Interviewer: The target is a DUF1857 domain-containing protein from Streptomyces, and the binder is a 92-residue minibinder.
Target sequence: MAIIISHSALINDSTTDDQDGISYDALWETLIRKAEYPVDYVAQISECRIVERYPDGFLREAVFFGKDIVRERVTPRRDQWRIDFEVMDDPRFTAVINELDQDPEGRFRYTVSVVLSERSAKRITEVEGLLAETDAGVLETARQTAETLRKVTLDTAAA
Starting binder sequence: DERRRRIRRLLAEIEREIRRIEREFDEGEEDISIEELIDMLYDIGVEALLLFFAFIRVQQSGDEELIELIERIRRQAARLVRRIRRRIRRKE

Here is the predicted structure of the unmutated complex.
């Protein structure tokens, strides 16, 4: 059984002046930089190195919580404003997808999708409440990432 | 509040599962195959994913008691992982 958990969060508010520094291109550059150098953006990642580069992406190894090594094949797709992370040989999840789009009012939106492994899906569906709590965690991840994208992108524009 | 209670229930469930795996490891002693030991590591990995999401939800709130509970469970899991890996190396 495959489970994908997706959540979106707004990056900007159409009623604020900070919209002048926010664009698809600017947000994309921040998102790419975060994918390559996550230590500077994600508190839970203590180390990251790029193991290999390809014409369409790269392979990275990131250390979560100081000890959990996660290997990911990262494929940026600028024409879709999407980054695919294929998670290599991991018992917890198989993929993560990052996407940028706009809502009908033109506000920028970040979406994270987590594709759970069959093992994780079984675990969280067998016990009442675990799926809901996992879903809440992905939502919070989306919100924190959107805030980081906004702040870093605006800071870069002001430099 | 209700959110805090749900997170505590999640952490209790995670801790219960870690303890279950530990009991299985201890009771099986040398009879556990390398394949079964690797399976235990994978199960612990899933619990670590749940801990990660719990941490994400509480880190910005500054709830020091929940953060310490998460860290305690994480340390318990880490000790068990080291014991399991040591057994695997002995069998290889």
């Amino acid at each position: 059984m495959a489970i994908i958990i997706s959540h979106s969060a707004l990056i900007n508010d159409s009623t604020t002046d900070d919209q002048d520094g926010i664009s698809y291109d600017a947000l994309w550059e921040t998102l790419i930089r975060k994918a390559e150098y996550p230590v500077d953006y994600v508190a839970q990642i203590s180390e990251c190195r790029i193991v290999e580069r390809y014409p369409d992406g790269f392979l990275r190894e990131a250390v979560f919580f100081g000890k959990d090594i996660v290997r990911e094949r990262v494929t940026p797709r600028r024409d879709q404003w999407r980054i695919d992370f294929e998670v290599m040989d991991d018992p917890r999840f198989t993929a993560v997808i990052n996407e940028l789009d706009q809502d009908p009012e033109g506000r920028f939106r970040y979406t994270v999708s987590v594709v759970l492994s069959e093992r994780s899906a079984k675990r969280i569906t067998e016990v009442e409440g675990l799926l809901a709590e996992t879903d809440a965690g992905v939502l919070e991840t989306a919100r924190q990432t959107a805030e980081t994208l906004r702040k870093v992108t605006l800071d870069t524009a002001a430099a | 509040d209700e959110r805090r209670r749900r997170i505590r229930r999640l952490l209790a469930e995670i801790e219960r599962e870690i303890r279950r795996i530990e009991r299985e490891f201890d009771e099986g002693e040398e009879d556990i195959s390398i394949e079964e030991l690797i399976d235990m590591l994978y199960d612990i990995g899933v619990e670590a994913l749940l801990l990660f999401f719990a941490f994400i939800r509480v880190q910005q709130s500054g709830d020091e008691e929940l953060i310490e509970l998460i860290e305690r469970i994480r340390r318990q899991a880490a000790r068990l992982v080291r014991r399991i890996r040591r057994r695997i190396r002995r069998k290889e």
Everything said here about structure and binding comes from computation; no assay stands behind it.

Interviewer: The first design has four edits in the binder: glutamate 13 to tyrosine on helix 1, and tyrosine 42 to phenylalanine, aspartate 43 to asparagine and phenylalanine 53 to leucine on helix 2. Would you keep it or drop it?

Designer: Drop it; binding is predicted to suffer. Glu13 had a salt bridge with the target's Arg123, and Tyr13 keeps only a backbone hydrogen bond there. Asp43's salt bridge with the target's Arg119 becomes a hydrogen bond from Asn43. Phe53 touched the target's Thr134, Gly137 and Val138, while Leu53 reaches only Thr134. Phe42 keeps Tyr42's contacts with Pro91 and Arg119. The smaller leucine probably fills its site less well, but the four edits can't be separated. The starting design stays the incumbent.

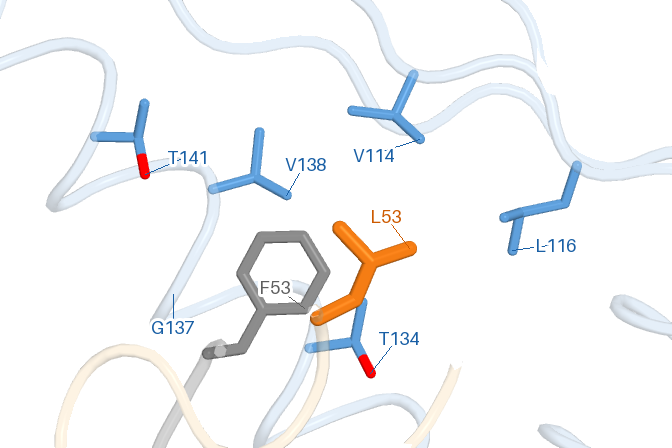
Phenylalanine 53 to leucine, with the old side chain in gray, the new one in orange and the target's residues, including Thr134, Gly137 and Val138, in blue. The close-ups each come from a single predicted structure, whose polar contacts are dashed; a bond that most other predictions lack is treated as absent in the text.

Interviewer: Next, glutamine 59 to asparagine on helix 2 and arginine 74 to isoleucine on helix 3. Should this design be considered a downgrade from the incumbent?

Designer: Yes, a downgrade, and the predicted drop is large. Gln59 had a hydrogen bond to the target's Gln44, and Arg74 lay against the target's Phe65. Neither replacement holds a lasting contact. Nearby, the binder's Phe55 also loses Phe65, and its Arg82 ends up close to the target's Lys67, positive near positive. Asparagine's shorter side chain may not reach as far as glutamine's, though which edit costs more is unknown. The incumbent is unchanged.

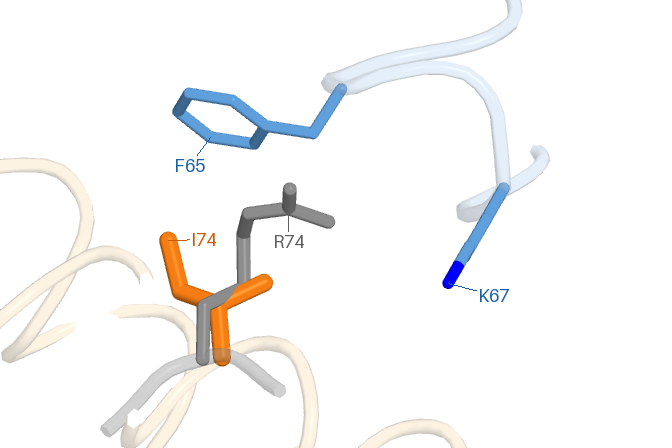
Arginine 74 to isoleucine, shown with the target's Phe65 and Lys67.

Interviewer: Now glutamate 17 to glycine on helix 1, with glycine 45 to threonine, leucine 49 to phenylalanine and phenylalanine 55 to leucine on helix 2. Is this design predicted to be the better binder?

Designer: No, it's predicted worse. There are gains: Thr45 meets the target's Pro91 and Arg92, and Phe49 keeps Leu49's contacts with Arg92 and Phe93 while adding Leu116. But Gly17 nearly loses Arg123, Glu13 loses its salt bridge to that same arginine, and Leu55 gives up Phe55's contacts with the target's Gln44 and Phe65. Swapping an aromatic ring for leucine at 55 may be part of the cost. The group's result doesn't condemn Phe49 by itself. The incumbent stands.

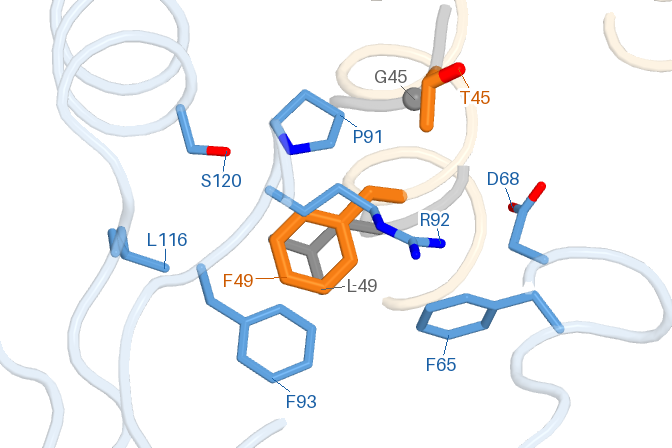
Leucine 49 to phenylalanine and glycine 45 to threonine, near the target's Pro91, Arg92, Phe93 and Leu116.

Interviewer: Would ordering isoleucine 38 to threonine with tyrosine 42 to asparagine, both on helix 2, give me a better binder than I have now?

Designer: Yes, a better binder, according to the prediction. The contacts don't say why. Residue 38 has no lasting contact with the target before or after, and Asn42 touches the same Pro91 and Arg119 that Tyr42 did. The binder's Arg82 even sits near the target's Lys67, which shouldn't help. Both edits carry forward, so the new incumbent has Thr38 and Asn42.

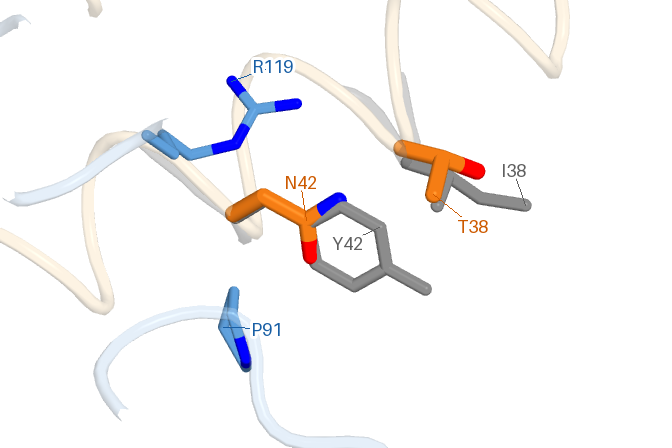
Tyrosine 42 to asparagine and isoleucine 38 to threonine, with the target's Pro91 and Arg119.

Interviewer: On that incumbent, are aspartate 43 to glutamine and arginine 57 to asparagine, both on helix 2, deleterious to binding of the target?

Designer: Yes, deleterious, by prediction. Asp43's salt bridge with Arg119 becomes a hydrogen bond from Gln43. Arg57 had a salt bridge with the target's Glu133 and touched Ala136, Gly137 and Glu140; Asn57 keeps Ala136 and a side-chain hydrogen bond to the backbone of Glu133. Glu13 also loses its salt bridge with Arg123. A likely reason is the lost charge pairing at 43, but the edits came together. Neither is kept.

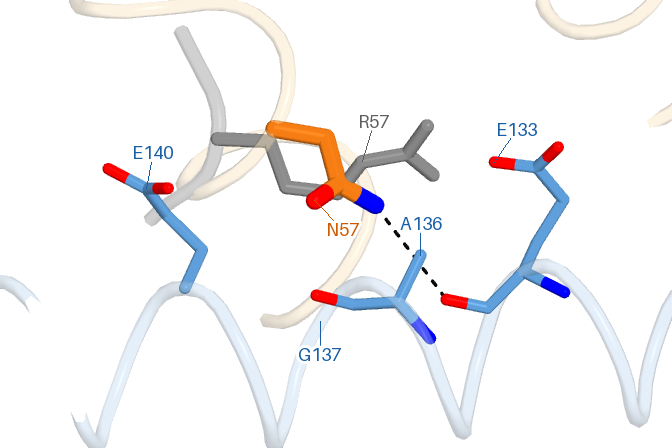
Arginine 57 to asparagine, beside the target's Glu133, Ala136, Gly137 and Glu140.

Interviewer: The next design takes glutamate 17 to proline on helix 1, and glycine 45 to asparagine, isoleucine 56 to methionine and glutamine 60 to asparagine on helix 2. Keep it or drop it?

Designer: Either way; binding isn't predicted to shift. Pro17 mostly gives up Arg123, Asn60 mostly gives up the target's Gln144, and Glu13 loses its salt bridge with Arg123. Against that, Asn45 gains Pro91 and Arg92, and Met56 trades Glu140 for Thr141 and Gln144, keeping its backbone hydrogen bond to Gln144. Leu50 also gains the target's Ile124 and Leu130. Those greasy contacts may offset the losses. The incumbent stays as it was.

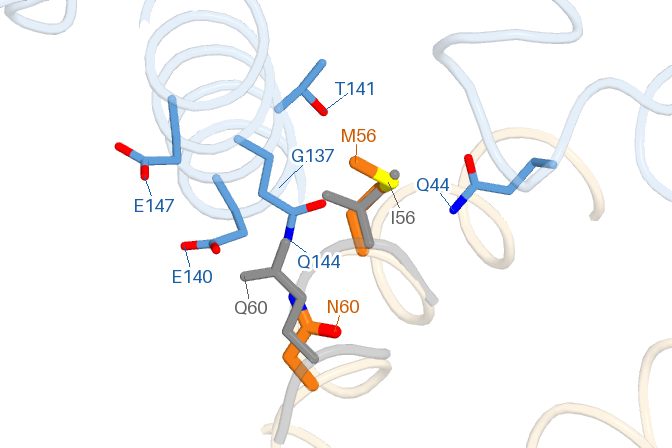
Isoleucine 56 to methionine and glutamine 60 to asparagine, near the target's Glu140, Thr141 and Gln144.

Interviewer: Take glutamate 13 to glutamine on helix 1 and isoleucine 56 to valine on helix 2. Is that a downgrade from the incumbent?

Designer: No, essentially a lateral move, as predicted. Gln13 loses the charge pairing with Arg123 but has a backbone hydrogen bond to it, and still touches the target's Val127 and Leu130. Val56 keeps everything Ile56 had: contact with Glu140 and the backbone hydrogen bond to Gln144. Valine is only slightly smaller and just as greasy, which probably explains why little changes there. The incumbent isn't replaced.

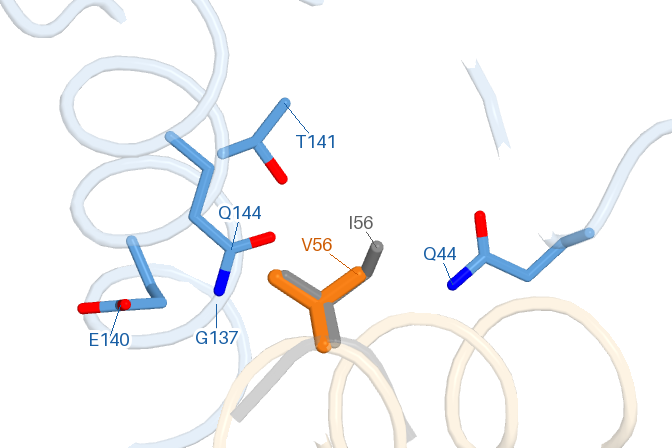
Isoleucine 56 to valine, with the target's Glu140 and Gln144 among the residues drawn.

Interviewer: Is glutamate 13 to tyrosine on helix 1, paired with glutamate 47 to lysine on helix 2, predicted to be the better binder?

Designer: No, it's predicted far worse. Tyr13 still touches Val127 and Leu130 but loses Arg123 altogether. Glu47 had its own salt bridge with Arg123, and Lys47 has no lasting contact. Asp43's salt bridge with Arg119 goes too. The likely reason is charge: lysine puts a positive group where the target already has a positive arginine. The incumbent holds.

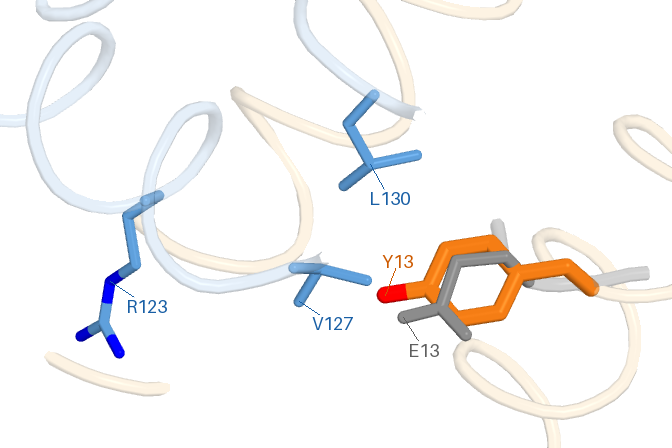
Glutamate 13 to tyrosine, beside the target's Arg123, Val127 and Leu130.

Interviewer: Would ordering arginine 6 to leucine and leucine 10 to asparagine on helix 1, aspartate 43 to tyrosine on helix 2 and arginine 74 to lysine on helix 3 give me a better binder?

Designer: No, a much worse one is predicted. Leu6 loses Arg6's contact with Glu133. Asn10 hydrogen-bonds to Glu133 and touches Leu130. Tyr43 keeps a hydrogen bond and contact with Arg119 but not the salt bridge, and Lys74 still reaches Phe65. Loss of the negative charge at 43 is a plausible contributor, though no single edit can be blamed. None carries forward.

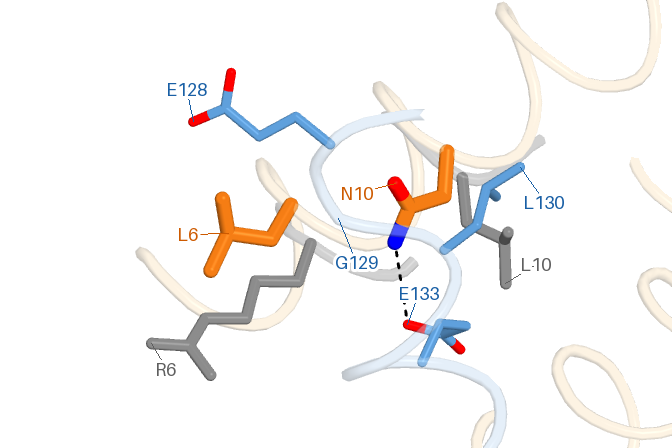
Leucine 10 to asparagine and arginine 6 to leucine, near the target's Leu130 and Glu133.

Interviewer: Are aspartate 43 to glutamine and leucine 50 to lysine, both on helix 2, deleterious?

Designer: Yes, strongly so by prediction. The model doesn't settle on a reliable placement for the binder, so there are no new contacts to read. Before, Asp43 paired with Arg119, and Leu50 lightly touched Arg123, Ile124, Leu130 and Thr134. A charged lysine probably suits that mostly greasy patch badly, especially with Arg123 close by. The incumbent is untouched.

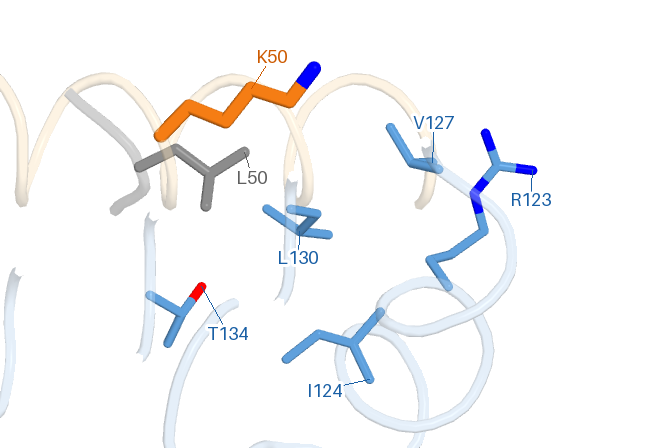
Leucine 50 to lysine, near the target's Arg123, Ile124, Leu130 and Thr134.

Interviewer: What about two neighbors on helix 2, leucine 49 to lysine and leucine 50 to methionine: keep the design or drop it?

Designer: Drop it; binding is predicted to suffer badly. Leu49 sat against Arg92 and Phe93, and Lys49 only grazes the target's Thr94. Met50, by contrast, makes firmer contact with Ile124 and Leu130 than Leu50 did. The lysine is the likelier problem, since its positive charge is a poor match for a spot beside Arg92, but the pair wasn't split. The incumbent remains.

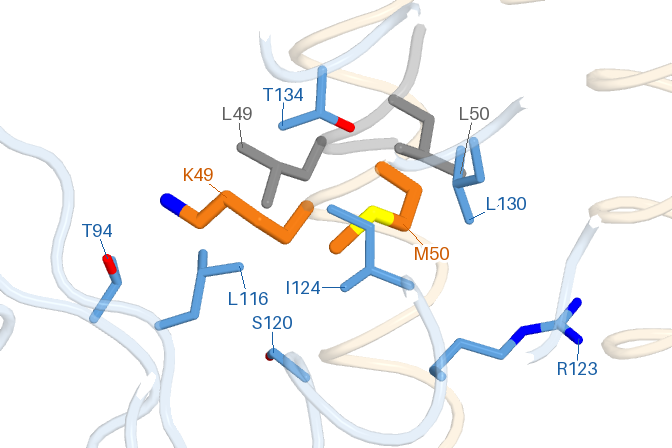
Leucine 50 to methionine and leucine 49 to lysine, with the target's Thr94, Ile124 and Leu130 among the residues drawn.

Interviewer: Then glycine 45 to alanine, phenylalanine 52 to tryptophan and phenylalanine 53 to tyrosine on helix 2, plus arginine 74 to proline on helix 3. Is this a downgrade?

Designer: Yes, a large one by prediction. Trp52 and Tyr53 touch the same target residues as the phenylalanines before them: Gln44, Phe64 and Phe65 for 52, and Thr134, Gly137 and Val138 for 53. Ala45 even gains Arg92. But Pro74 loses Phe65, Phe55 loses it as well, and hydrogen bonds from Ile56 and Gln59 to Gln144 disappear. The added bulk at 52 or polarity at 53 may hurt, but the contacts don't decide it. The incumbent stays.

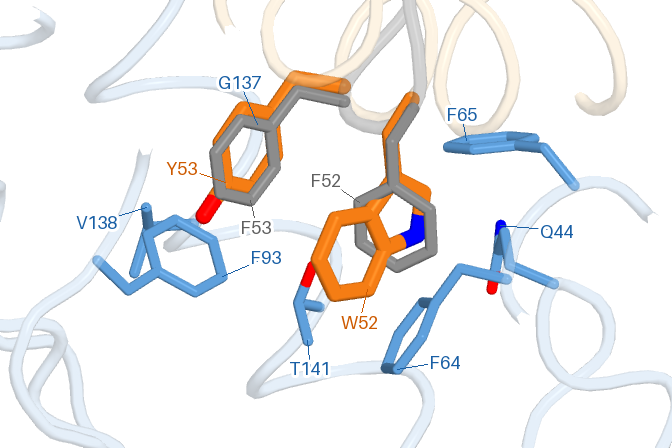
Phenylalanine 53 to tyrosine and phenylalanine 52 to tryptophan, near the target's Gln44, Phe64, Phe65, Gly137 and Val138.

Interviewer: Is a design with asparagine 42 back to tyrosine, glutamate 47 to aspartate and isoleucine 56 to valine on helix 2, and arginine 74 to phenylalanine on helix 3, predicted to be better?

Designer: No, it's predicted far worse, again without a trustworthy placement on the target. In the incumbent, Asn42 meets Pro91 and Arg119, Glu47 pairs with Arg123, Ile56 holds Glu140 and Gln144, and Arg74 touches Phe65. Valine 56 was harmless in its earlier pairing, so the other three are likelier suspects. Aspartate keeps the charge at 47 but is shorter, which may weaken its reach to Arg123. The incumbent keeps its place.

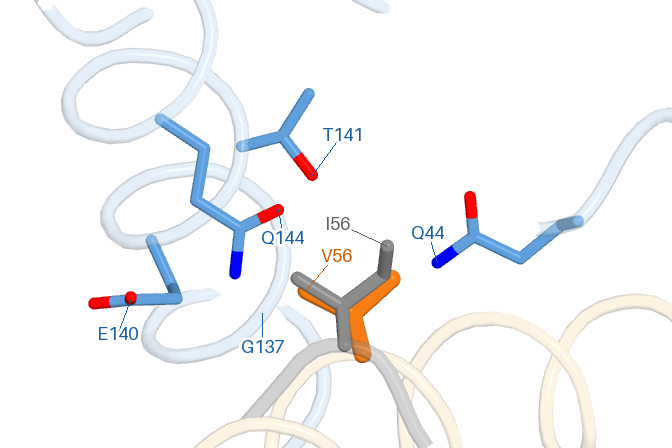
Isoleucine 56 to valine, shown with target residues including Glu140 and Gln144.

Interviewer: Would ordering glutamate 17 to methionine on helix 1 with aspartate 43 to leucine on helix 2 give me a better binder?

Designer: No, a much worse binder is predicted. Met17 still touches Arg123 and Leu43 still touches Arg119, but the salt bridge at 43 is gone. Leucine can't offer the negative charge that Arg119 attracts, which is the probable reason. Residue 17 looks less suspect, because proline there was tolerated in an earlier group. Neither edit is kept.

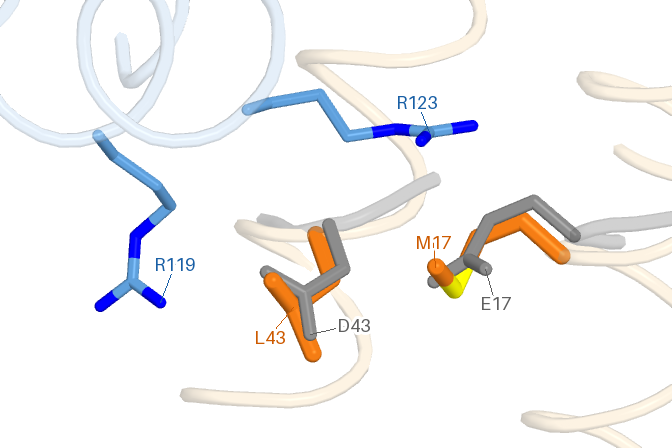
Glutamate 17 to methionine and aspartate 43 to leucine, beside the target's Arg119 and Arg123.

Interviewer: Leucine 49 to phenylalanine, leucine 50 to phenylalanine, alanine 54 to isoleucine and arginine 57 to valine, all on helix 2: is this set deleterious?

Designer: No; it's predicted to be advantageous. Phe49 keeps Arg92 and Phe93 and adds Phe65 and Leu116. Phe50 turns Leu50's light touch into solid contact with Ser120, Arg123, Ile124, Leu130 and Thr134. Ile54 just grazes Leu130 and Glu133. Val57 gives up Arg57's salt bridge with Glu133 and keeps Ala136, while the binder's Arg3 picks up a salt bridge to Glu133. The larger aromatic rings probably cover this greasy surface better, though the four edits weren't separated. All four carry forward.

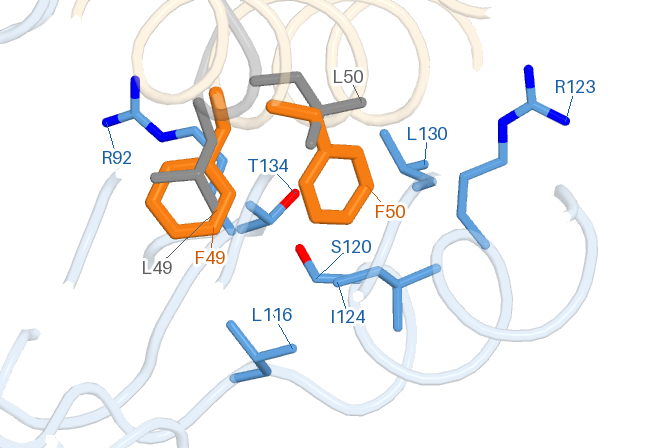
Leucine 49 and leucine 50 both to phenylalanine, near the target's Arg92, Leu116, Ile124, Leu130 and Thr134.

Interviewer: Which design finishes as the best?

Designer: That last one. It's predicted to bind better than the starting design, and it differs by Thr38, Asn42, Phe49, Phe50, Ile54 and Val57.
Final binder sequence: DERRRRIRRLLAEIEREIRRIEREFDEGEEDISIEELTDMLNDIGVEAFFLFFIFIVVQQSGDEELIELIERIRRQAARLVRRIRRRIRRKE

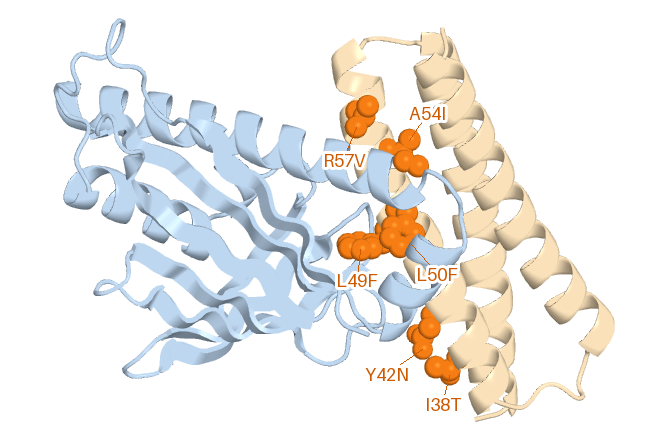
The whole final complex, with the target in pale blue, the binder in pale orange and the side chains that differ from the start as orange spheres.

Interviewer: So what does this target want from a binder?

Designer: The predictions favor a helix 2 that combines negative charge with aromatic bulk. Position 43 wants aspartate, facing Arg119: asparagine, glutamine, tyrosine and leucine all appeared only in designs that lost, though always with other edits. Position 47 favors glutamate, facing Arg123; lysine and aspartate both sat in designs that fell far behind. Glutamates 13 and 17 also face Arg123 but look more forgiving, since glutamine at 13 and proline at 17 each appeared in a design that held level.

Positions 49 and 50 want large, greasy side chains, with phenylalanine at both in the best design. Phe49 also appeared in a losing group, so it isn't enough alone. Keep lysine away from both. Phenylalanine looks the safest choice at 52, 53 and 55, as every replacement tried there was in a losing design. On helix 3, keep Arg74: isoleucine, lysine, proline and phenylalanine all came with large predicted losses, even though lysine kept the Phe65 contact, so contact alone doesn't explain it.

Position 56 tolerates isoleucine, valine or methionine, and asparagine at 42 is favored for reasons the contacts don't show. At 57, valine is acceptable alongside the new aromatics, even without arginine's salt bridge. Above all, avoid adding positive charge near Arg92 and Arg123, and don't count a new contact as a gain by itself: several losing designs had those too.